# Mutating an antibody Fv against a cyanobacterial four helix bundle

The target was a four helix bundle protein from Cyanophyceae, possibly one domain of a larger protein.

Target sequence: MSTIHDFKDLKIWQKGMEIAEKCYFLTKLFPKDELYGMVQQIRRAAASIPANIAEGYGRRSTPEYIRFLNIAQGSINELQTHILLSQRVGLSNQKDLDLIRGCLRSIICYIQAP

Starting Fv: VH: QVQLQESGPGLVKPSETLSLTCTVSGGSISDLIFAWGWIRQPPGKGLEWIGSIEIFGNTYYNPSLKSRVTISVDTSKNQFSLKMNSMTAADTAVYYCARIRLGNYGPSSTGVSLFFGYWGQGTLVTVSS VL: QSALTQPPSVSGAPGQRVAISCTGSSANIGDGYGVHWYQQLPRTAPKLLIYGNNRRPSGVPDRFSGSQSGTSASLVITGLQPEDEADYFCQSTDYSLKSGVFGTGTKVTVL

Computed backbone of the complex, before any changes:
Amino acid sequence: MSTIHDFKDLKIWQKGMEIAEKCYFLTKLFPKDELYGMVQQIRRAAASIPANIAEGYGRRSTPEYIRFLNIAQGSINELQTHILLSQRVGLSNQKDLDLIRGCLRSIICYIQAP
Amino acid sequence: QVQLQESGPGLVKPSETLSLTCTVSGGSISDLIFAWGWIRQPPGKGLEWIGSIEIFGNTYYNPSLKSRVTISVDTSKNQFSLKMNSMTAADTAVYYCARIRLGNYGPSSTGVSLFFGYWGQGTLVTVSS
Amino acid sequence: QSALTQPPSVSGAPGQRVAISCTGSSANIGDGYGVHWYQQLPRTAPKLLIYGNNRRPSGVPDRFSGSQSGTSASLVITGLQPEDEADYFCQSTDYSLKSGVFGTGTKVTVL
Repeated sequence: MSTIHDFKDLKIWQKGMEIAEKCYFLTKLFPKDELYGMVQQIRRAAASIPANIAEGYGRRSTPEYIRFLNIAQGSINELQTHILLSQRVGLSNQKDLDLIRGCLRSIICYIQAP
Repeated sequence: QVQLQESGPGLVKPSETLSLTCTVSGGSISDLIFAWGWIRQPPGKGLEWIGSIEIFGNTYYNPSLKSRVTISVDTSKNQFSLKMNSMTAADTAVYYCARIRLGNYGPSSTGVSLFFGYWGQGTLVTVSS
Repeated sequence: QSALTQPPSVSGAPGQRVAISCTGSSANIGDGYGVHWYQQLPRTAPKLLIYGNNRRPSGVPDRFSGSQSGTSASLVITGLQPEDEADYFCQSTDYSLKSGVFGTGTKVTVL
């Protein structure tokens, strides 16, 4: 099945949803005093990735699709920053982050493919 | 590694239609960040863009050739094609297919650039009676 | 569709620096969308050498560099090698036509 009928068929959208799910599960383990701090920041940036991919697809134009992928790249950079900060301050560890980083790298490689 | 290969006749009679196919391997033609294009090069001369197609269906053609050119895609075969009507001796050239990457690569924040990241080997098409 | 202007040929001895100019207009290079460069070795297809003015794809040596200013662009080859003897084409985008605009081509000869 190589036919694209909907943004949900896009592998990078599926990967973005996987990232967001992993970030929700990770941040459920954060202390309650982070609810309106790091938890909120991580979840917002993570959810923005697949949301922007879907919006770009809905524009039905390759230039617009790419513009929204670049917006998603900004959310990826923000998420990477928050994830790294959470590790440095002891809210998470490297094992928790390795899978998320693998998924992020996959999307980044796709967006940057020449 | 993405590879492109042109196929079609090497000899076309004047006034006839050229039909070429580009087969894409090592990657999917349905990948939405790319477009697919044709470029030609007369022997000993420079490169001339013919046109391109997006998977969303939009086509773009060189204005000087637009009246005789049709580019299409067949996602089920992972191929795209060129038809050029009313061939003349001036159309004798090596024809290349290419994968086009679109993006914002200059200082302008609103522009879209395109470049030809992967090229086929080329096929010589001679227009002769 | 107008071609971008390049010198027909440039030459240099091994180890030297050569530069190739690419001159266009406000409708293409001057739009600021980026200039790309291709190397075409004898009897082969063109190969992407530089994209987005100054970006090198994987496998392209750092002796190749590019720049853009105003309506012109430049490709510079430092440490010229015999295998650099080829034709070089610049290319820009004409946004109004959503089309690729190629330069006239420059033959680099290694003395």

Every structure and outcome here is a model prediction, and experiments might show something different. Numbering runs sequentially along each chain, with antibody residues marked VH or VL.

The starting design sat on the target through its heavy-chain loops. In CDR-H1, VH D31 hydrogen-bonded to target Y110, while VH L32 and I33 covered a hydrophobic patch around target Y65. In CDR-H2, VH E54 and F56 met the target's R60–T62 loop. In CDR-H3, VH R99 and R101 hydrogen-bonded to the backbone of the target's C-terminal end.

Each round mutated the best design so far, called the parent, and was compared with it.

## Round 1: VH E54D + VL R55K

With VH E54D + VL R55K, predicted affinity fell, and the parent was retained.

The shorter VH D54 still hydrogen-bonded to the backbone of target T62, and VL position 55 made no lasting contact either way. Elsewhere, VH R99 lost its bond to target P114, and VH D31 and F56 lost some packing, although VH V112 reached target I66. These scattered losses may explain the decline, but neither mutation could be singled out.

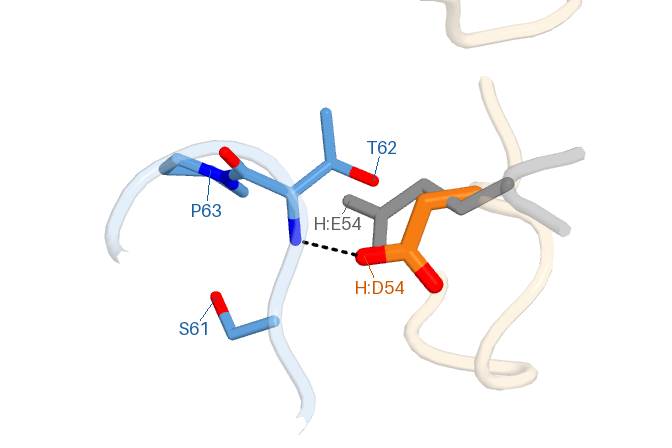
VH E54D beside target S61, T62 and P63, with the old side chain gray, the new one orange and target residues blue. The close-ups each come from a single predicted structure, whose polar contacts are dashed; the text follows the consensus of the predictions, so the two can differ.

## Round 2: VH I33Y + F56Q + R101Q

Given VH I33Y + F56Q + R101Q, the model expected greatly diminished binding, so the parent stayed.

The variant could not be placed reliably, leaving only the old contacts to reason from. VH I33 had nestled against target Y65, I66 and Y110, where tyrosine might have been too bulky. The glutamines removed an aromatic ring from VH 56 and a charged donor that had bonded to the backbone of target I111 and A113 from VH 101.

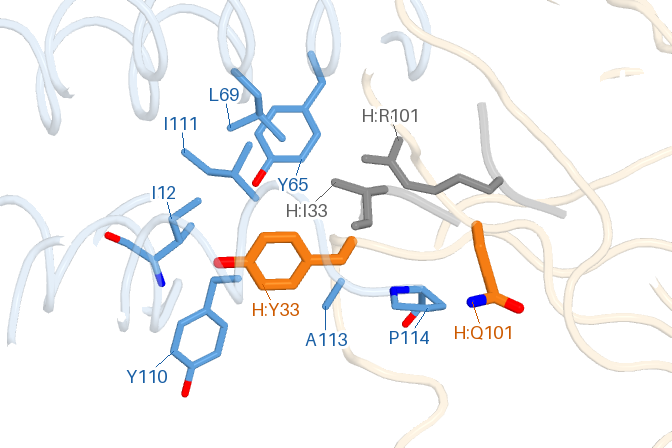
VH I33Y and R101Q near target Y65, Y110, I111 and A113.

## Round 3: VH I33S + F56L + L102I

Introducing VH I33S + F56L + L102I brought a steep decline in predicted binding, and none was kept.

No dependable binding geometry emerged. Serine offered little to the hydrophobic patch under VH 33, and leucine lacked the flat face VH F56 had laid across target Y57, R60–T62 and Y65. Isoleucine moved the branch point of VH 102, beside target T62 and P63. Any of these could have contributed.

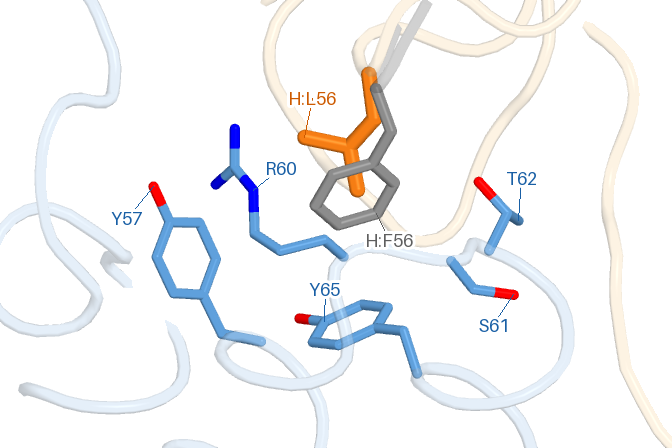
VH F56L among target Y57, R60, S61, T62 and Y65.

## Round 4: VH F56L + N58F + G103S

Against the target, VH F56L + N58F + G103S made for a much worse predicted binder, and the parent stood.

The model found no convincing arrangement. VH N58 had only grazed target R60 and S61, and VH G103 had skimmed target I66. Losing the VH F56 ring again was a plausible cause, though asparagine and glycine can also support loop shapes that other residues resist.

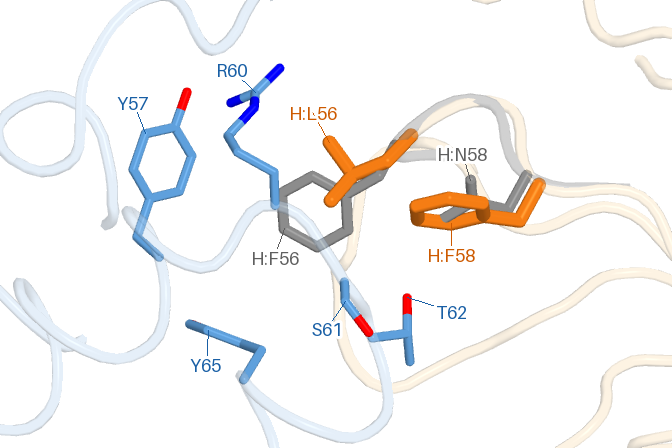
VH F56L and N58F laid onto the parent's pose, near target Y57, R60, S61 and T62.

## Round 5: VH L102V + T110G

With VH L102V + T110G, predicted affinity held about steady, and the parent was unchanged.

The smaller VH V102 stayed against target T62 and exchanged P63 for I66, apparently an even trade. VH 110 had no persistent contact before or after. VH L32 lost its backbone hydrogen bond to target T62 without evident cost.

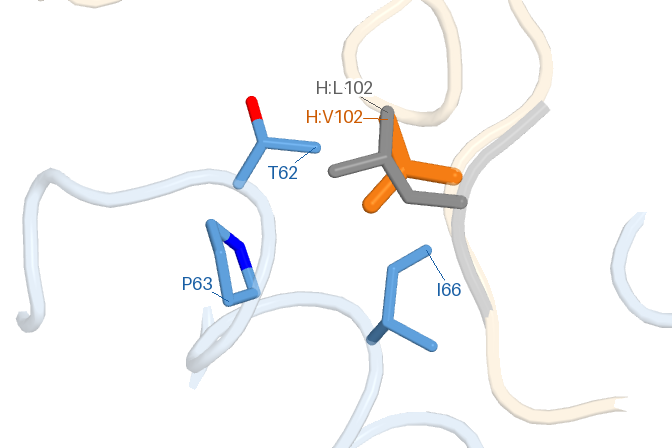
VH L102V beside target T62, P63 and I66.

## Round 6: VH F34M + N58H + L102F

Given VH F34M + N58H + L102F, expected binding was sharply diminished, and the variant was dropped.

Its placement was uncertain. Phenylalanine at VH 102 may have crowded target T62 and P63. VH F34 had only brushed target P114, and VH N58 was similarly peripheral, so their contacts offered little explanation.

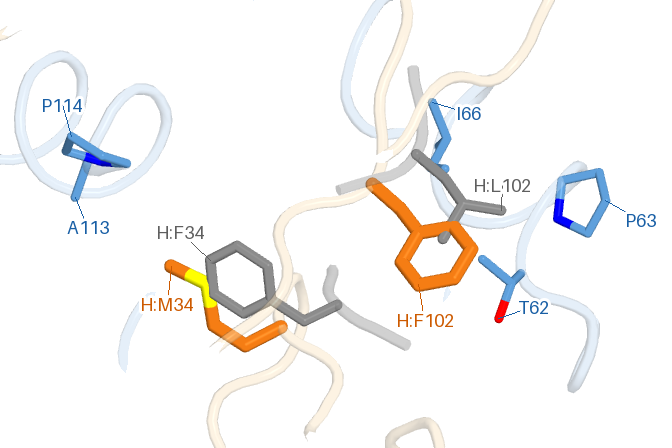
VH L102F and F34M with target T62, P63, I66 and P114.

## Round 7: VH F34L + N58D

Introducing VH F34L + N58D gave a large drop in predicted binding, leaving the parent in place.

The model could not settle on a complex, even though both original residues lay at the fringe of the interface. One or both may have supported the antibody's own loops. Placing an acid near target R60 did not rescue the pair.

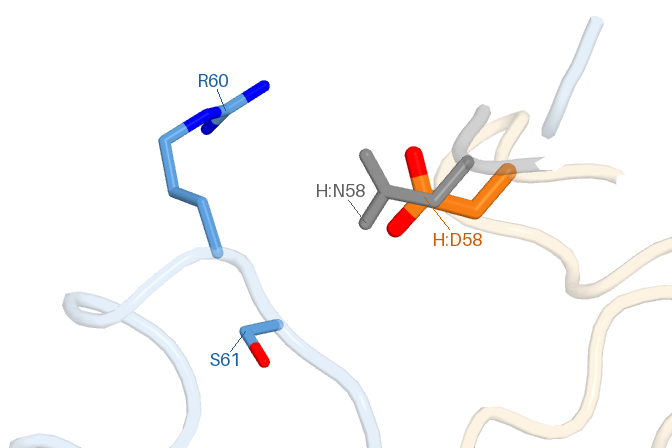
VH N58D near target R60 and S61.

## Round 8: VH S30N + I33L + E54N

VH S30N + I33L + E54N made for a worse predicted binder and was not carried forward.

The pose shifted. VH N30 reached target H5, but VH L33 left target Y65 and I66, keeping Y110 and picking up I12. VH N54 lost the glutamate's hydrogen bond to target T62, and VH F56 withdrew from target S61 and T62. New contacts at target I66 and L69 apparently failed to compensate.

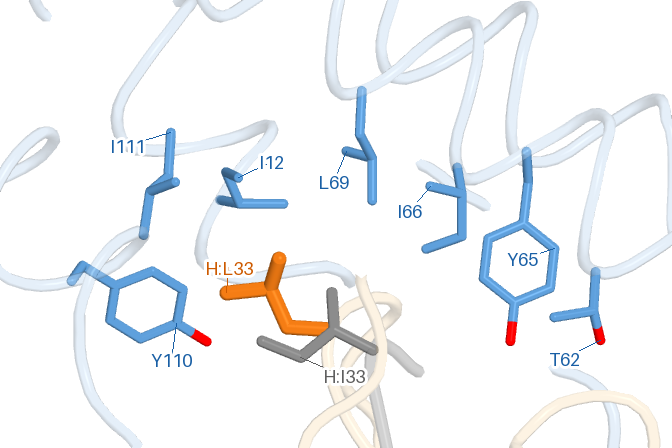
VH I33L among target I12, Y65, I66, L69 and Y110.

## Round 9: VH N104L + Y105S + F115L

With VH N104L + Y105S + F115L, predicted affinity rose, and this variant became the parent.

VH N104 had made no stable contact, whereas leucine lay against target P63, I66 and R67. Covering that largely nonpolar helix surface was the likeliest benefit, though it was not tested alone. VH S105, like the tyrosine, remained unengaged, and VH L115 preserved the contact with target P114. As the pose adjusted, VH I33 left target I66, and VH E54 bonded to the side chain of target T62 instead of its backbone.

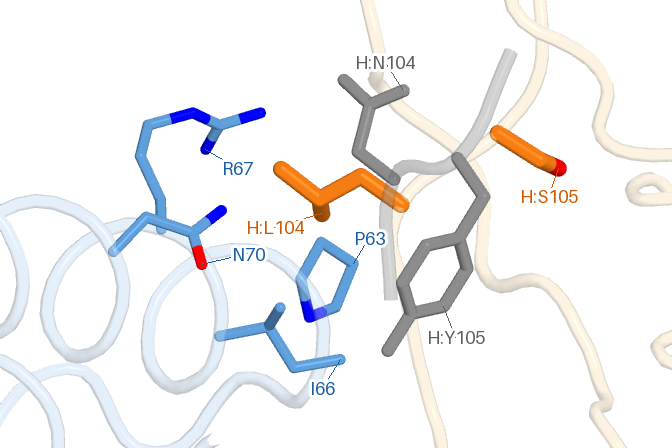
VH N104L and Y105S near target P63, I66 and R67, with the old binder laid onto the new pose.

## Round 10: VH I33P + L104M

Given VH I33P + L104M, the model expected essentially unaltered binding, so the round 9 parent stayed.

In a shifted pose, VH P33 kept target Y65 and L69 and swapped Y110 for I66. VH M104 retained only target I66. VH L32 lost its hydrophobic contacts, while VH D31 gained hydrogen bonds to the backbone of target K11 and I12. The gains and losses seemed to cancel.

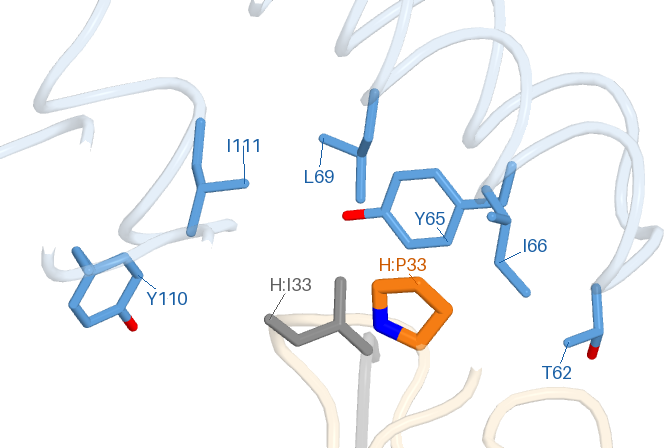
VH I33P among target Y65, I66, L69 and Y110.

## Round 11: VH L115P + G117P

Introducing VH L115P + G117P caused a severe decline in predicted binding, and both were discarded.

No trustworthy pose was obtained. VH L115 had rested against target P114, with VH G117 just within reach of it. Proline restricts the backbone and removes its amide hydrogen, so these mutations may have distorted the base of CDR-H3.

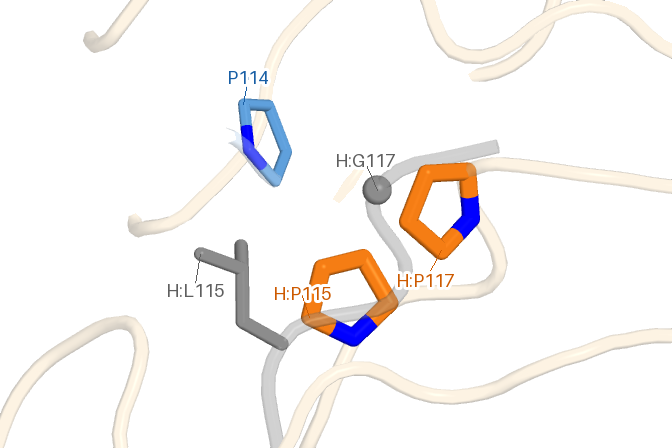
VH G117P and L115P beside target P114.

## Round 12: VH S30D + E54D + I55G

VH S30D + E54D + I55G made for a better predicted binder, which became the new parent.

VH S30 had scarcely reached the target's N-terminus. Aspartate, a good hydrogen-bond acceptor, bonded to the side chains of target S2 and T3 and the backbone of T3 and I4. VH D54 kept the bond to target T62, and VH G55 came lightly against target S2. The new network probably drove the gain. VH E54D had also appeared in round 1, a reminder that a group's outcome need not describe each member.

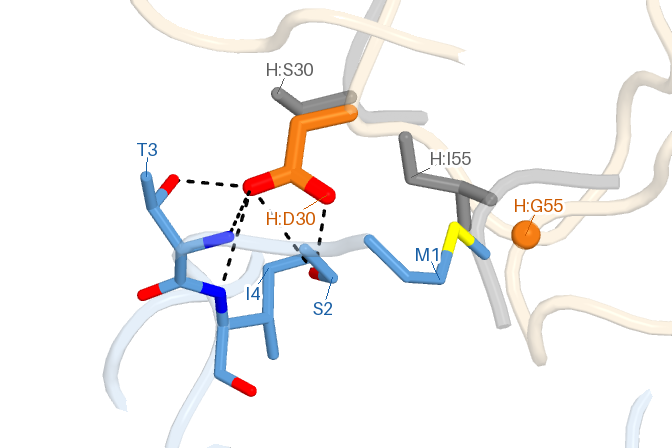
VH S30D and I55G beside target M1, S2, T3 and I4.

## Round 13: VH D30W + F34Y + F56Y

With VH D30W + F34Y + F56Y, predicted affinity stayed about level, and the round 12 parent remained.

VH W30 traded the N-terminal hydrogen bonds for packing against target H5, D9, L10 and Y57. VH Y34 remained peripheral, and VH Y56 held target R60–T62 but lost Y65. VH D54 lost its bond to target T62. Unlike earlier replacements at VH 34 and 56, these preserved the rings, which may explain why they were tolerated.

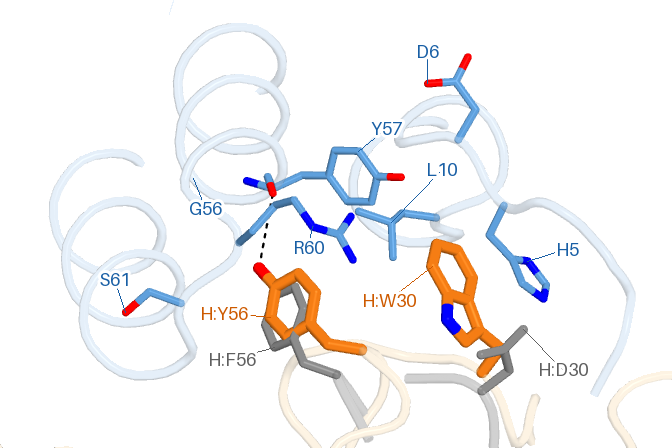
VH F56Y and D30W near target H5, L10, Y57, R60 and S61.

## Round 14: VH D30F + D31T

Given VH D30F + D31T, the model expected improved binding, and this variant took over as parent.

VH F30 gave up the aspartate's bonds and settled against target H5, D9 and L10, while VH T31 maintained the hydrogen bond to target Y110. VH S28 gained contact with target K11, and VH F34 with target Y110, although VH D54 and F56 loosened around target T62. Ring packing may have helped, as may removing negative charge near target D6 and D9, but the effects were not separated.

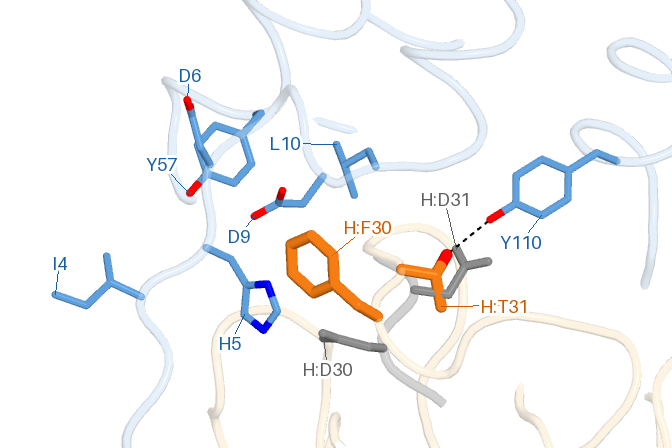
VH D30F and D31T with target H5, D9, L10 and Y110.

## Round 15: VH F34L + R99G + R101L

Introducing VH F34L + R99G + R101L produced a major decline in predicted binding, so the parent was kept.

The complex could not be modelled with confidence. The mutations removed the ring that had met target Y110 and both arginines that had bonded to the backbone of target I111, A113 and P114. Glycine and leucine have no side-chain donors to replace those bonds.

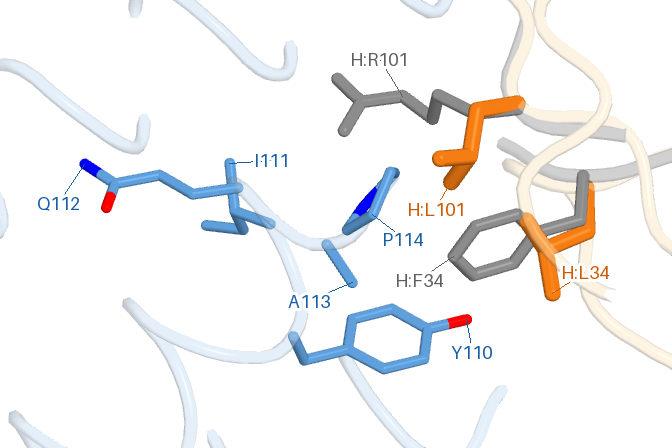
VH R101L and F34L laid onto the parent's pose, near target Y110, I111, A113 and P114.

## The resulting design

The round 14 design was best overall, with a confidently modelled interface and far better predicted binding than the start. It carried VH S30F + D31T + E54D + I55G + N104L + Y105S + F115L.

Final Fv: VH: QVQLQESGPGLVKPSETLSLTCTVSGGSIFTLIFAWGWIRQPPGKGLEWIGSIDGFGNTYYNPSLKSRVTISVDTSKNQFSLKMNSMTAADTAVYYCARIRLGLSGPSSTGVSLLFGYWGQGTLVTVSS VL: QSALTQPPSVSGAPGQRVAISCTGSSANIGDGYGVHWYQQLPRTAPKLLIYGNNRRPSGVPDRFSGSQSGTSASLVITGLQPEDEADYFCQSTDYSLKSGVFGTGTKVTVL

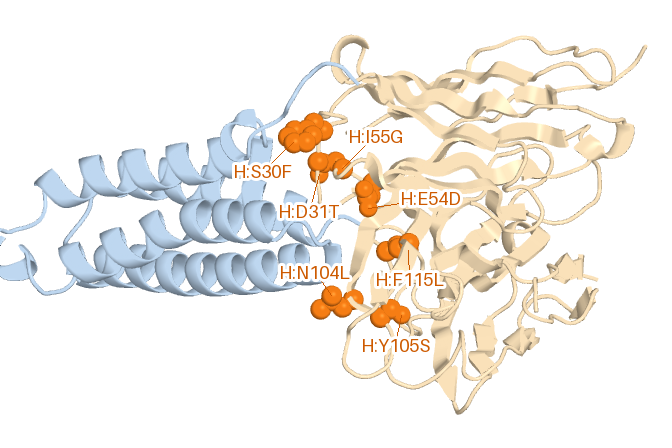
The final complex, with the target pale blue, the binder pale orange and side chains that differ from the start as orange spheres.

## What this target wants from a binder

The predictions favored hydrophobic coverage of the target's helical surface: VH L32 and I33 around target Y65, and leucine at VH 104 over target P63 and I66. Leucine or valine suited VH 102, beside target T62. VH 30 could use aspartate to bond with the target's N-terminus, but the best design placed phenylalanine against target H5, D9 and L10, with VH T31 bonding to target Y110.

They also favored aromatic rings at VH 34 and 56, arginines at VH 99 and 101 for the target's C-terminal backbone, and a hydrophobic residue at VH 115 against target P114.

Changes to avoid, on these predictions, were removing those rings or arginines, replacing VH N58, and putting prolines at the base of CDR-H3. Each was tested only alongside other mutations, so its individual cost remained uncertain.